The target is a DUF1878 family protein, with the sequence MVNTLESLTEPLIRIRLELLYTELLECHPEYNQLSAETDQYFKTLRDALPDQLQHTVFLYEDAQFSLQSILERSIYIQGFKDALQLFSELQNSSI

The starting minibinder had the sequence MSRQEEILEILEDALEYLEENPDLSAEEIIEVVGDALEEAMEIADEEELEPLLIFYRFLEHAVLRGKIRDGNSRPAVDLMEFAVDYMEKKFENQ

This is the structural model for those sequences.
């Protein structure tokens, strides 16, 4: 169920996420270090697994990326909704 | 040359190109990997297509997360090495 608002905001959300990831890598040393370490740890594990588990780990990685993408968009949208609700509540309180 | 050998040649040629050209821009790196995966997918059968699509999604994930940068082909090399190794083992088990 896709509405016009979601269709218009989806490209915007992707651009905002790209900018946030760039900022994290450039300006957040702990994120940058952990991102690199996690990549290396996973590569080490993947390279050490026997052949019969390679398909499973392949699908696991794909599923994890998909889950992360869903979560990122959901969190962004929820944060936006929460900000609108907070603004609405502040307006009511000032009256 | 068999379809499987052709797929491996496409992927291996892209890997070699990345290794031989360490100073590519991020856009050029993405194009090399993306074009190789798309070319392989054009000749793939149904069983070969699934893993190639997943490797393409891995590329997209790396792009979104800013992992592909000018003059740094290591993430793309790692991806293509994984793709070649995975597909070789898949073909050996068929």
């Amino acid at each position: 169920m896709v509405n016009t608002l979601e269709s218009l905001t989806e490209p915007l959300i992707r651009i905002r996420l790209e900018l946030l990831y760039t900022e994290l890598l450039e300006c957040h040393p702990e994120y940058n270090q952990l991102s690199a370490e996690t990549d290396q740890y996973f590569k080490t594990l993947r390279d050490a697994l026997p052949d019969q588990l390679q398909h499973t780990v392949f699908l696991y990685e794909d599923a994890q990326f998909s889950l992360q993408s869903i979560l990122e968009r959901s969190i962004y949208i929820q944060g936006f909704k929460d900000a609108l609700q907070l603004f609405s509540e502040l307006q009511n309180s000032s009256i | 040359m068999s379809r499987q050998e052709e797929i491996l040649e496409i992927l291996e040629d892209a890997l070699e190109y990345l290794e031989e050209n360490p100073d590519l821009s991020a856009e050029e790196i993405i194009e090399v990997v993306g074009d190789a995966l798309e070319e392989a997918m054009e000749i793939a059968d149904e069983e070969e297509l699934e893993p190639l699509l997943i490797f393409y999604r891995f590329l997209e994930h790396a792009v979104l997360r800013g992992k592909i940068r000018d003059g740094n082909s290591r993430p793309a090399v790692d991806l293509m090495e994984f793709a070649v190794d995975y597909m070789e083992k898949k073909f050996e088990n068929q």

All structures and effects on binding described here were predicted by computation, not measured.

The first trial made the changes E50->R/R65->K/D78->S in the starting design, which served as the reference. In the binder's third helix, E50 grazed target H55 and L59, while R65 lay against target Y21 and formed a salt bridge with E72. D78, in the fourth helix, just reached target K43. Computed binding went down sharply. The variant could not be placed reliably on the target, and no single change could be blamed.

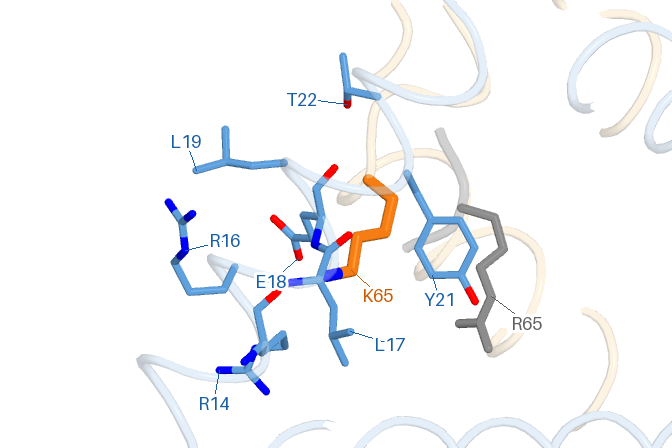
R65->K laid onto the earlier pose near target E18, Y21 and T22, with the old side chain gray, the new one orange and target residues blue. These views use one predicted model apiece and draw its polar contacts as dashes; some don't hold up in repeat predictions, and the text doesn't count them.

Trial 2 was F58->K/L64->K/F82->Y. Binder F58 rested on the target's F58, E61, D62 and F65, binder L64 on target E18, and binder F82, in the fourth helix, on target R46 and F58. Predicted affinity was higher, and this became the reference. K58 still touched target F58 and paired with E61, K64 bonded to target S69 and E72, and Y82 kept the old contacts. Binder R65 gave up target E72, pairing instead with D39. Lysines plausibly suited this acidic surface, though the three changes shared the credit.

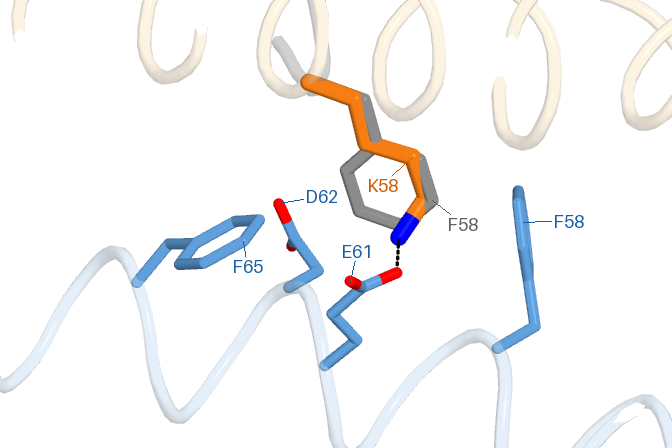
Binder F58->K beside target F58, E61, D62 and F65.

Next came R57->K/K67->A/K89->E. Binder R57 formed a salt bridge with target D62, K89 formed one with D51, and K67, in the loop after the third helix, held target S35 and D39. The result was a large predicted loss, with no dependable pose. Shortening, removing and reversing positive side chains that faced aspartates probably cost too much charge pairing at once.

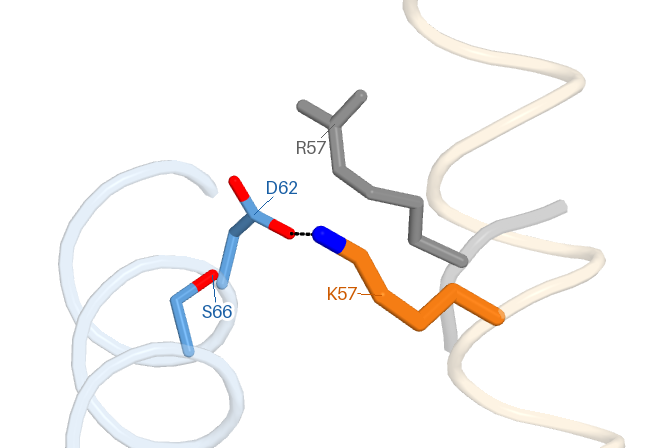
Binder R57->K with target D62 and S66.

Trial 4 tested G66->H, at a loop glycine that only brushed target L25. Computed binding stayed about level, and the reference was kept. The histidine leaned on target Y21 and L25 and hydrogen-bonded to T22 and the backbone of E18. These added contacts brought no evident benefit, perhaps because glycine's backbone freedom was worth as much.

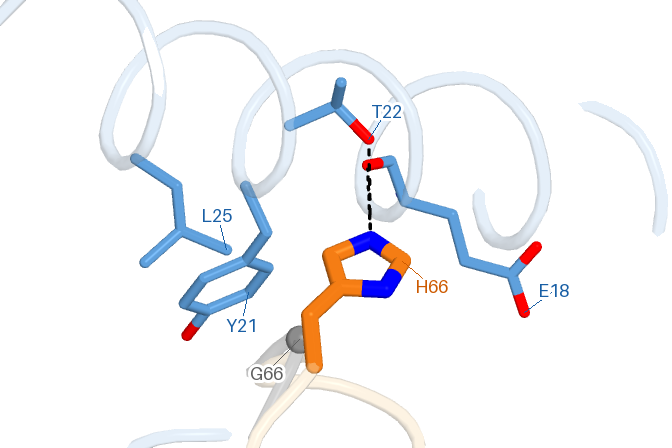
Binder G66->H among target E18, Y21, T22 and L25.

In trial 5, Y82->R replaced the ring lying on target R46 and F58. It scored below the reference. The arginine reached target E61 for a salt bridge, and binder K64 and R65 picked up contacts with target E18 and Q68. However, R82 left target F58 and sat close to the positive R46, so repulsion and lost packing likely outweighed the additions.

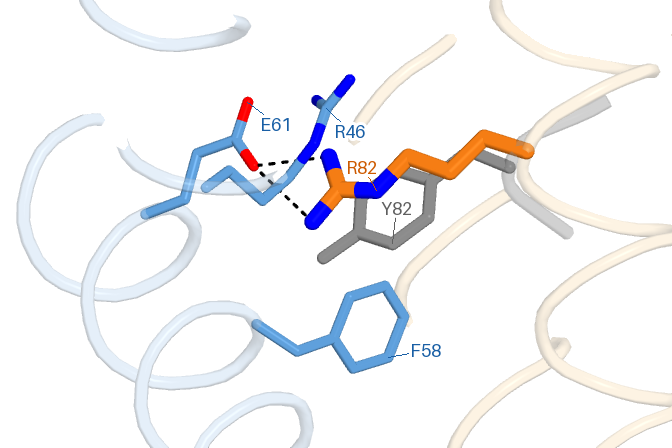
Binder Y82->R with target R46, F58 and E61.

Trial 6 combined I54->E/K58->A/R65->V along the third helix. I54 sat against target F58 and D62, K58 against target F58 and E61, and R65 against target Y21 and D39. Predicted affinity was far lower, and no trustworthy complex emerged. Together the changes removed positive charge, trimmed packing surface and put an acid where it would face D62, any of which may have hurt.

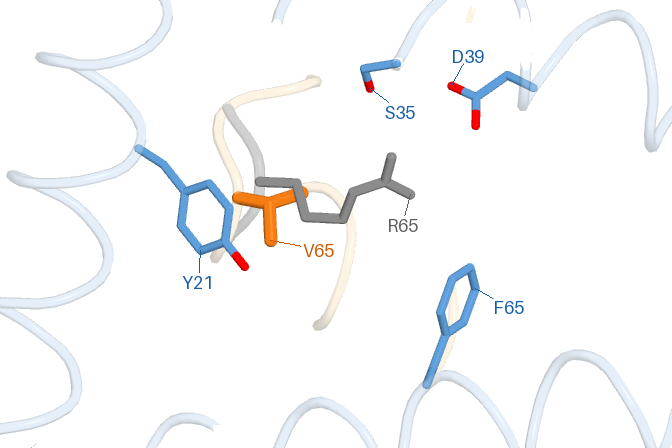
Binder R65->V laid onto the earlier pose, with target Y21, S35, D39 and F65.

The changes in trial 7 were R57->F/R65->M/K67->L. R57 paired with target D62, while R65 and K67 both paired with D39 and also touched Y21 and S35, respectively. The predicted effect was strongly negative, leaving the binder's position uncertain. Hydrophobic side chains cannot form salt bridges, so the target's aspartates were presumably left without partners.

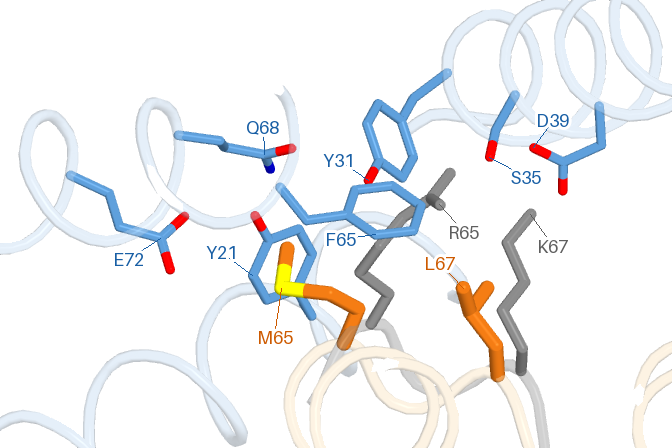
Binder R65->M/K67->L laid onto the earlier pose, near target Y21, S35 and D39.

Trial 8 exchanged the tyrosine resting on target R46 and F58 through Y82->M. It scored about even with the reference and was not adopted. Methionine covered the same target residues, suggesting that an uncharged, bulky side chain was sufficient here. Nearby, binder E50 gained a hold on target H55 and I54 traded target D62 for L59, while binder P51 and K58 slipped off target F58.

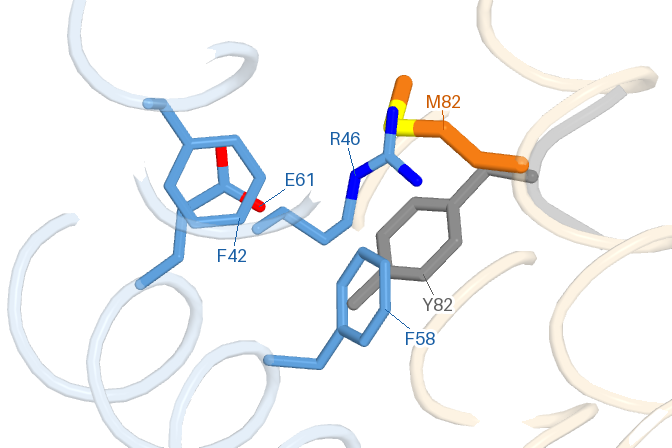
Binder Y82->M with target F42, R46, F58 and E61.

With R65->L, trial 9 altered the arginine that touched target Y21 and paired with D39. Predicted affinity hardly moved, so the reference stood. Leucine kept the Y21 contact without the salt bridge, while binder K58 reached target F65 and binder R69 paired with target E26. A charge at position 65 thus seemed dispensable, making the other changes in trials 6 and 7 the likelier causes of those predicted losses.

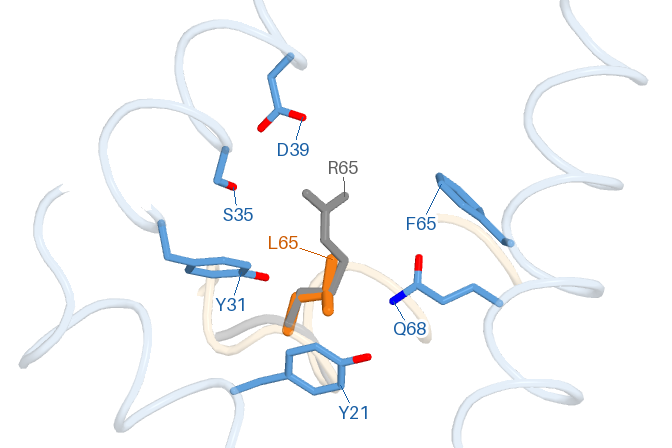
Binder R65->L near target Y21, D39, F65 and Q68.

Trial 10 was F55->Y, at a third-helix ring packed against target F58. Computed binding went down steeply, and the complex had no reliable arrangement. Tyrosine differs only by a hydroxyl, which may have been crowded or buried without a hydrogen-bond partner, either at the interface or within the binder. The contacts could not settle this.

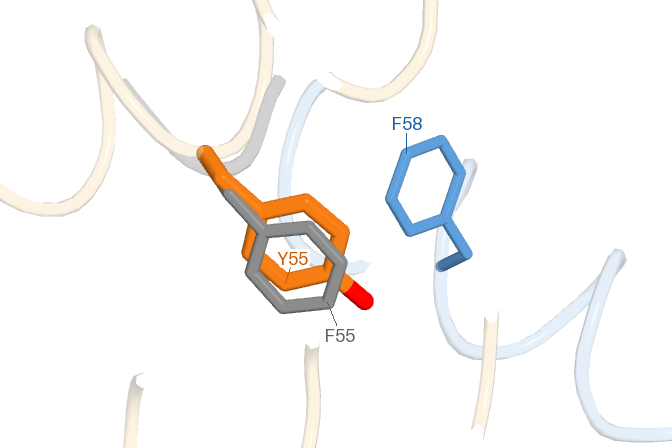
Binder F55->Y next to target F58.

Trial 11 brought together H61->F/K64->L/Y82->F. Binder H61 lay on target F65, K64 bonded to target S69 and E72, and Y82 rested on target R46 and F58. The variant scored far below the reference and lacked a credible pose. Two changes restored starting residues, and leucine could not have kept the polar bonds of K64, but the new phenylalanine at 61 may also have contributed.

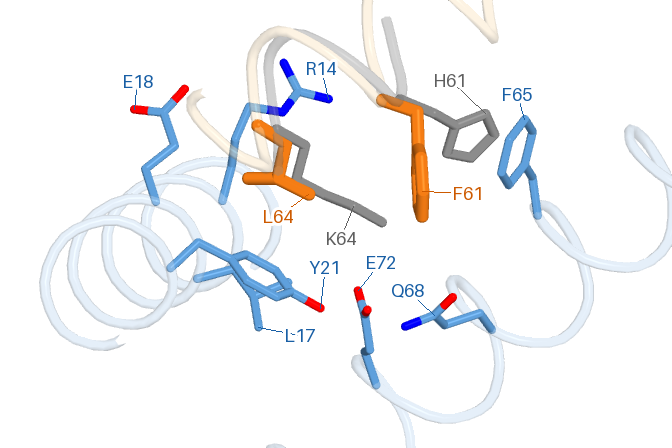
Binder H61->F/K64->L near target E18, Y21, F65 and E72.

In trial 12, R65->K was made alone, again replacing the arginine on target Y21 and D39. This gave a predicted gain and a new reference. Lysine stayed on Y21 and hydrogen-bonded to target Q68 instead of pairing with D39, and binder K64 now also lay against target E18 and Y21. The slimmer side chain may have fitted better while offering a polar tip that leucine lacked. In hindsight, trial 1 had probably suffered from its other changes, although its background also differed.

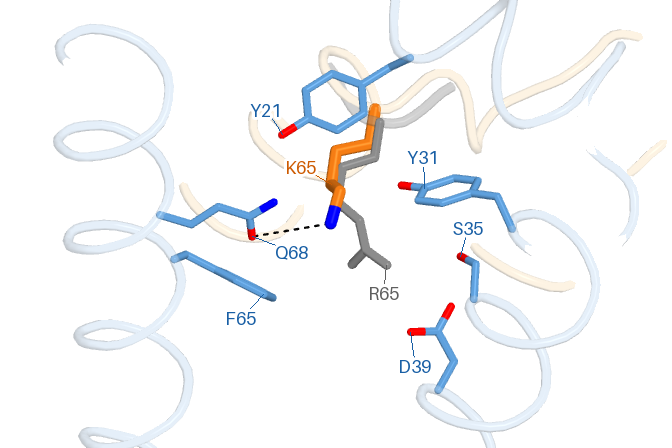
Binder R65->K with target Y21, S35, D39 and Q68.

Trial 13 applied K67->E to the loop lysine that bonded to target S35 and D39. Predicted affinity was lower. The glutamate made no lasting contact with the target, as expected of an acid facing an aspartate, which suggested that this lysine's positive charge was useful.

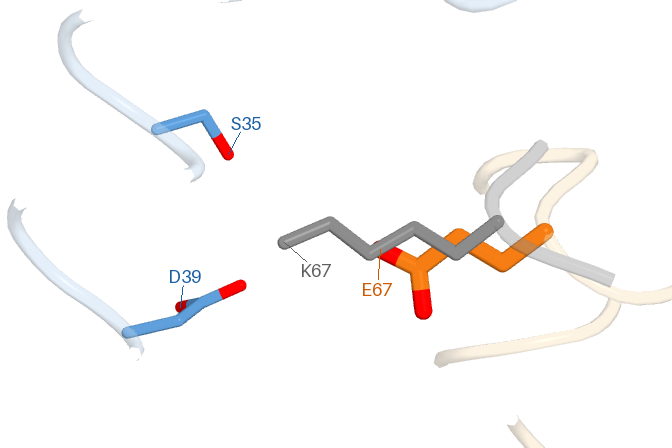
Binder K67->E with target S35 and D39.

Trial 14 introduced P51->F/K64->N/G66->W. P51, in the third helix, touched target F58. K64 spanned target E18, Y21, S69 and E72, and G66 skimmed target L25. Computed binding went down, and the binder shifted on the target. F51 met target H55 and F58, but N64 made only glancing contacts and W66 found no stable partner. Binder K65 left target Y21 for S35 and D39, K67 lost its salt bridge, and binder I68 met target L25. Losing the reach and charge of K64 was one plausible cause among several.

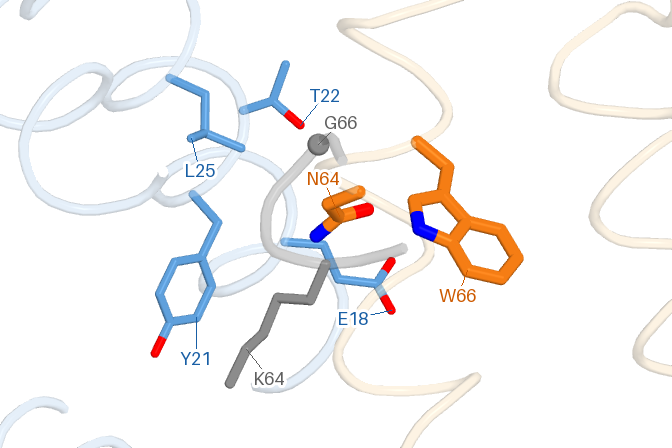
K64->N/G66->W with the old binder laid onto the new pose, near target E18, Y21, T22 and L25.

The single change in trial 15 was K64->F, at the lysine that lay along target E18 and Y21 and bonded to S69 and E72. The predicted effect was negative. The ring settled against target R14, L17, E18 and Y21, and binder R69 touched target E26, but the bonds to S69 and E72 were gone. Hydrophobic packing apparently could not replace them, consistent with the other variants lacking this lysine.

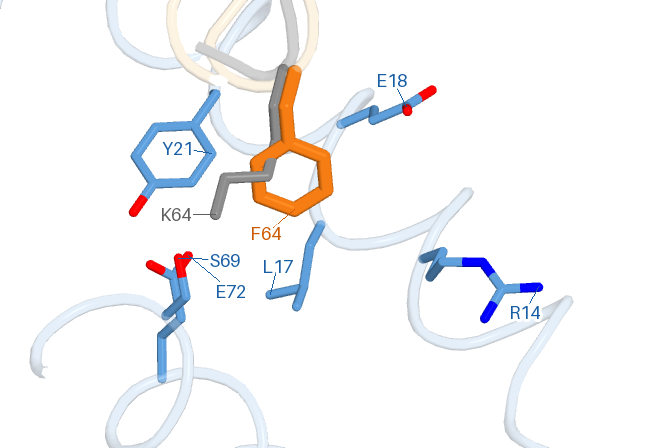
Binder K64->F among target R14, L17, E18, Y21, S69 and E72.

Trial 16 made D78->F in the fourth helix, where the aspartate lay just within reach of target K43. A predicted loss followed. The phenylalanine found no steady contact with the target. The change may have removed a weak attraction to K43 and left a greasy ring exposed, though the contacts said little.

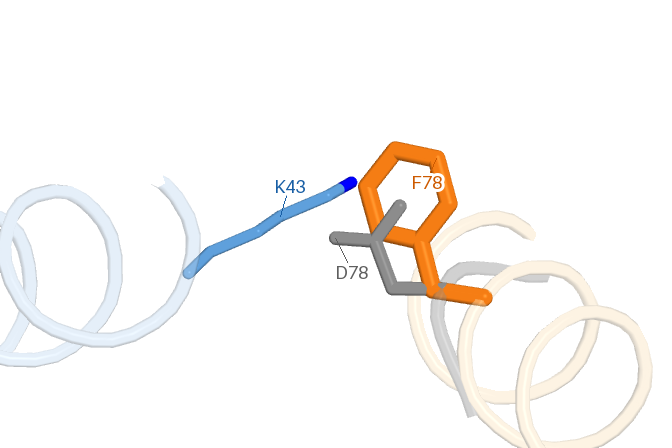
Binder D78->F with target K43.

In trial 17, P51->I replaced the proline that touched target F58. The variant scored above the reference and took its place. Isoleucine touched the same target residue, so the contacts alone did not explain the difference. It may have covered the ring more snugly, or steadied the helix by restoring the backbone hydrogen-bond donor that proline lacks.

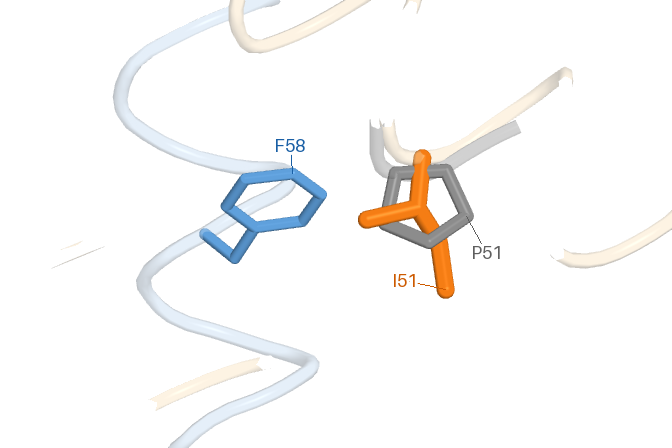
Binder P51->I against target F58.

Trial 18 tested R74->E, at a fourth-helix position with no persistent target contact. Computed binding was essentially unchanged, and the reference was retained. The glutamate also stayed clear of the target, although binder K58 gained a contact with target F65. Unlike at position 67, reversing a charge seemed to matter little here, probably because it had no partner across the interface.

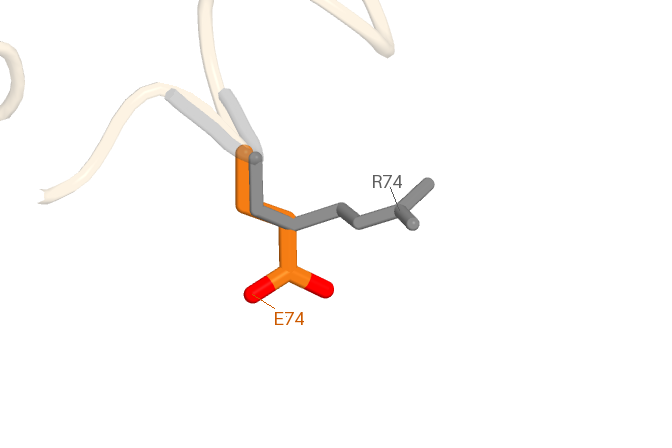
Binder R74->E, with no target residue close enough to be drawn.

The best design overall came from trial 17 and carried P51->I/F58->K/L64->K/R65->K/F82->Y. Its predicted affinity was far higher than that of the starting design, and its interface was modelled with confidence.

Its sequence was MSRQEEILEILEDALEYLEENPDLSAEEIIEVVGDALEEAMEIADEEELEILLIFYRKLEHAVKKGKIRDGNSRPAVDLMEYAVDYMEKKFENQ

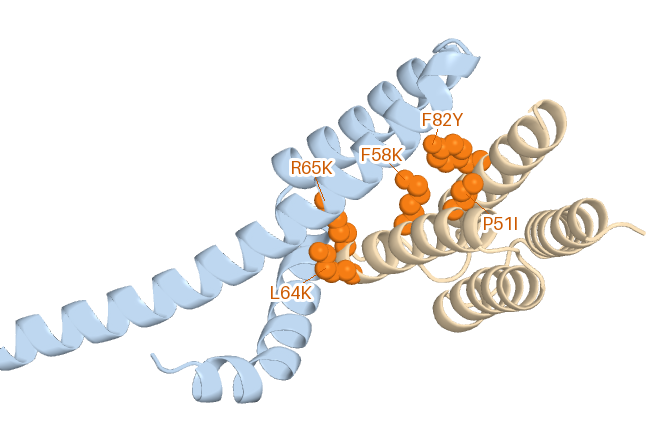
The final complex, with the target pale blue, the binder pale orange and the side chains that differ from the start as orange spheres.

For this target, the predictions favored a hydrophobic cluster around its F58, supplied by binder I51, I54, F55, Y82 and Y86, with Y86 also hydrogen-bonding to target H55. Position 55 was best left as phenylalanine, while position 82 accepted tyrosine or methionine. Further along, binder H61 lay on target F65, and target Y21 was best met by lysine at binder position 65, though arginine and leucine were tolerated.

The predictions also favored long, positive side chains facing the target's acids: binder R57 at D62, K58 at E61, K64 at E72 and S69, and K67 at D39 and S35. Single changes supported the last two, whereas the first two were tested only in combinations. The things to avoid were stripping or reversing these charges, placing arginine at binder position 82 beside target R46, adding a hydroxyl at 55 and putting a bulky ring at 78. Extra contacts alone, as with histidine at binder position 66, did not ensure a predicted gain.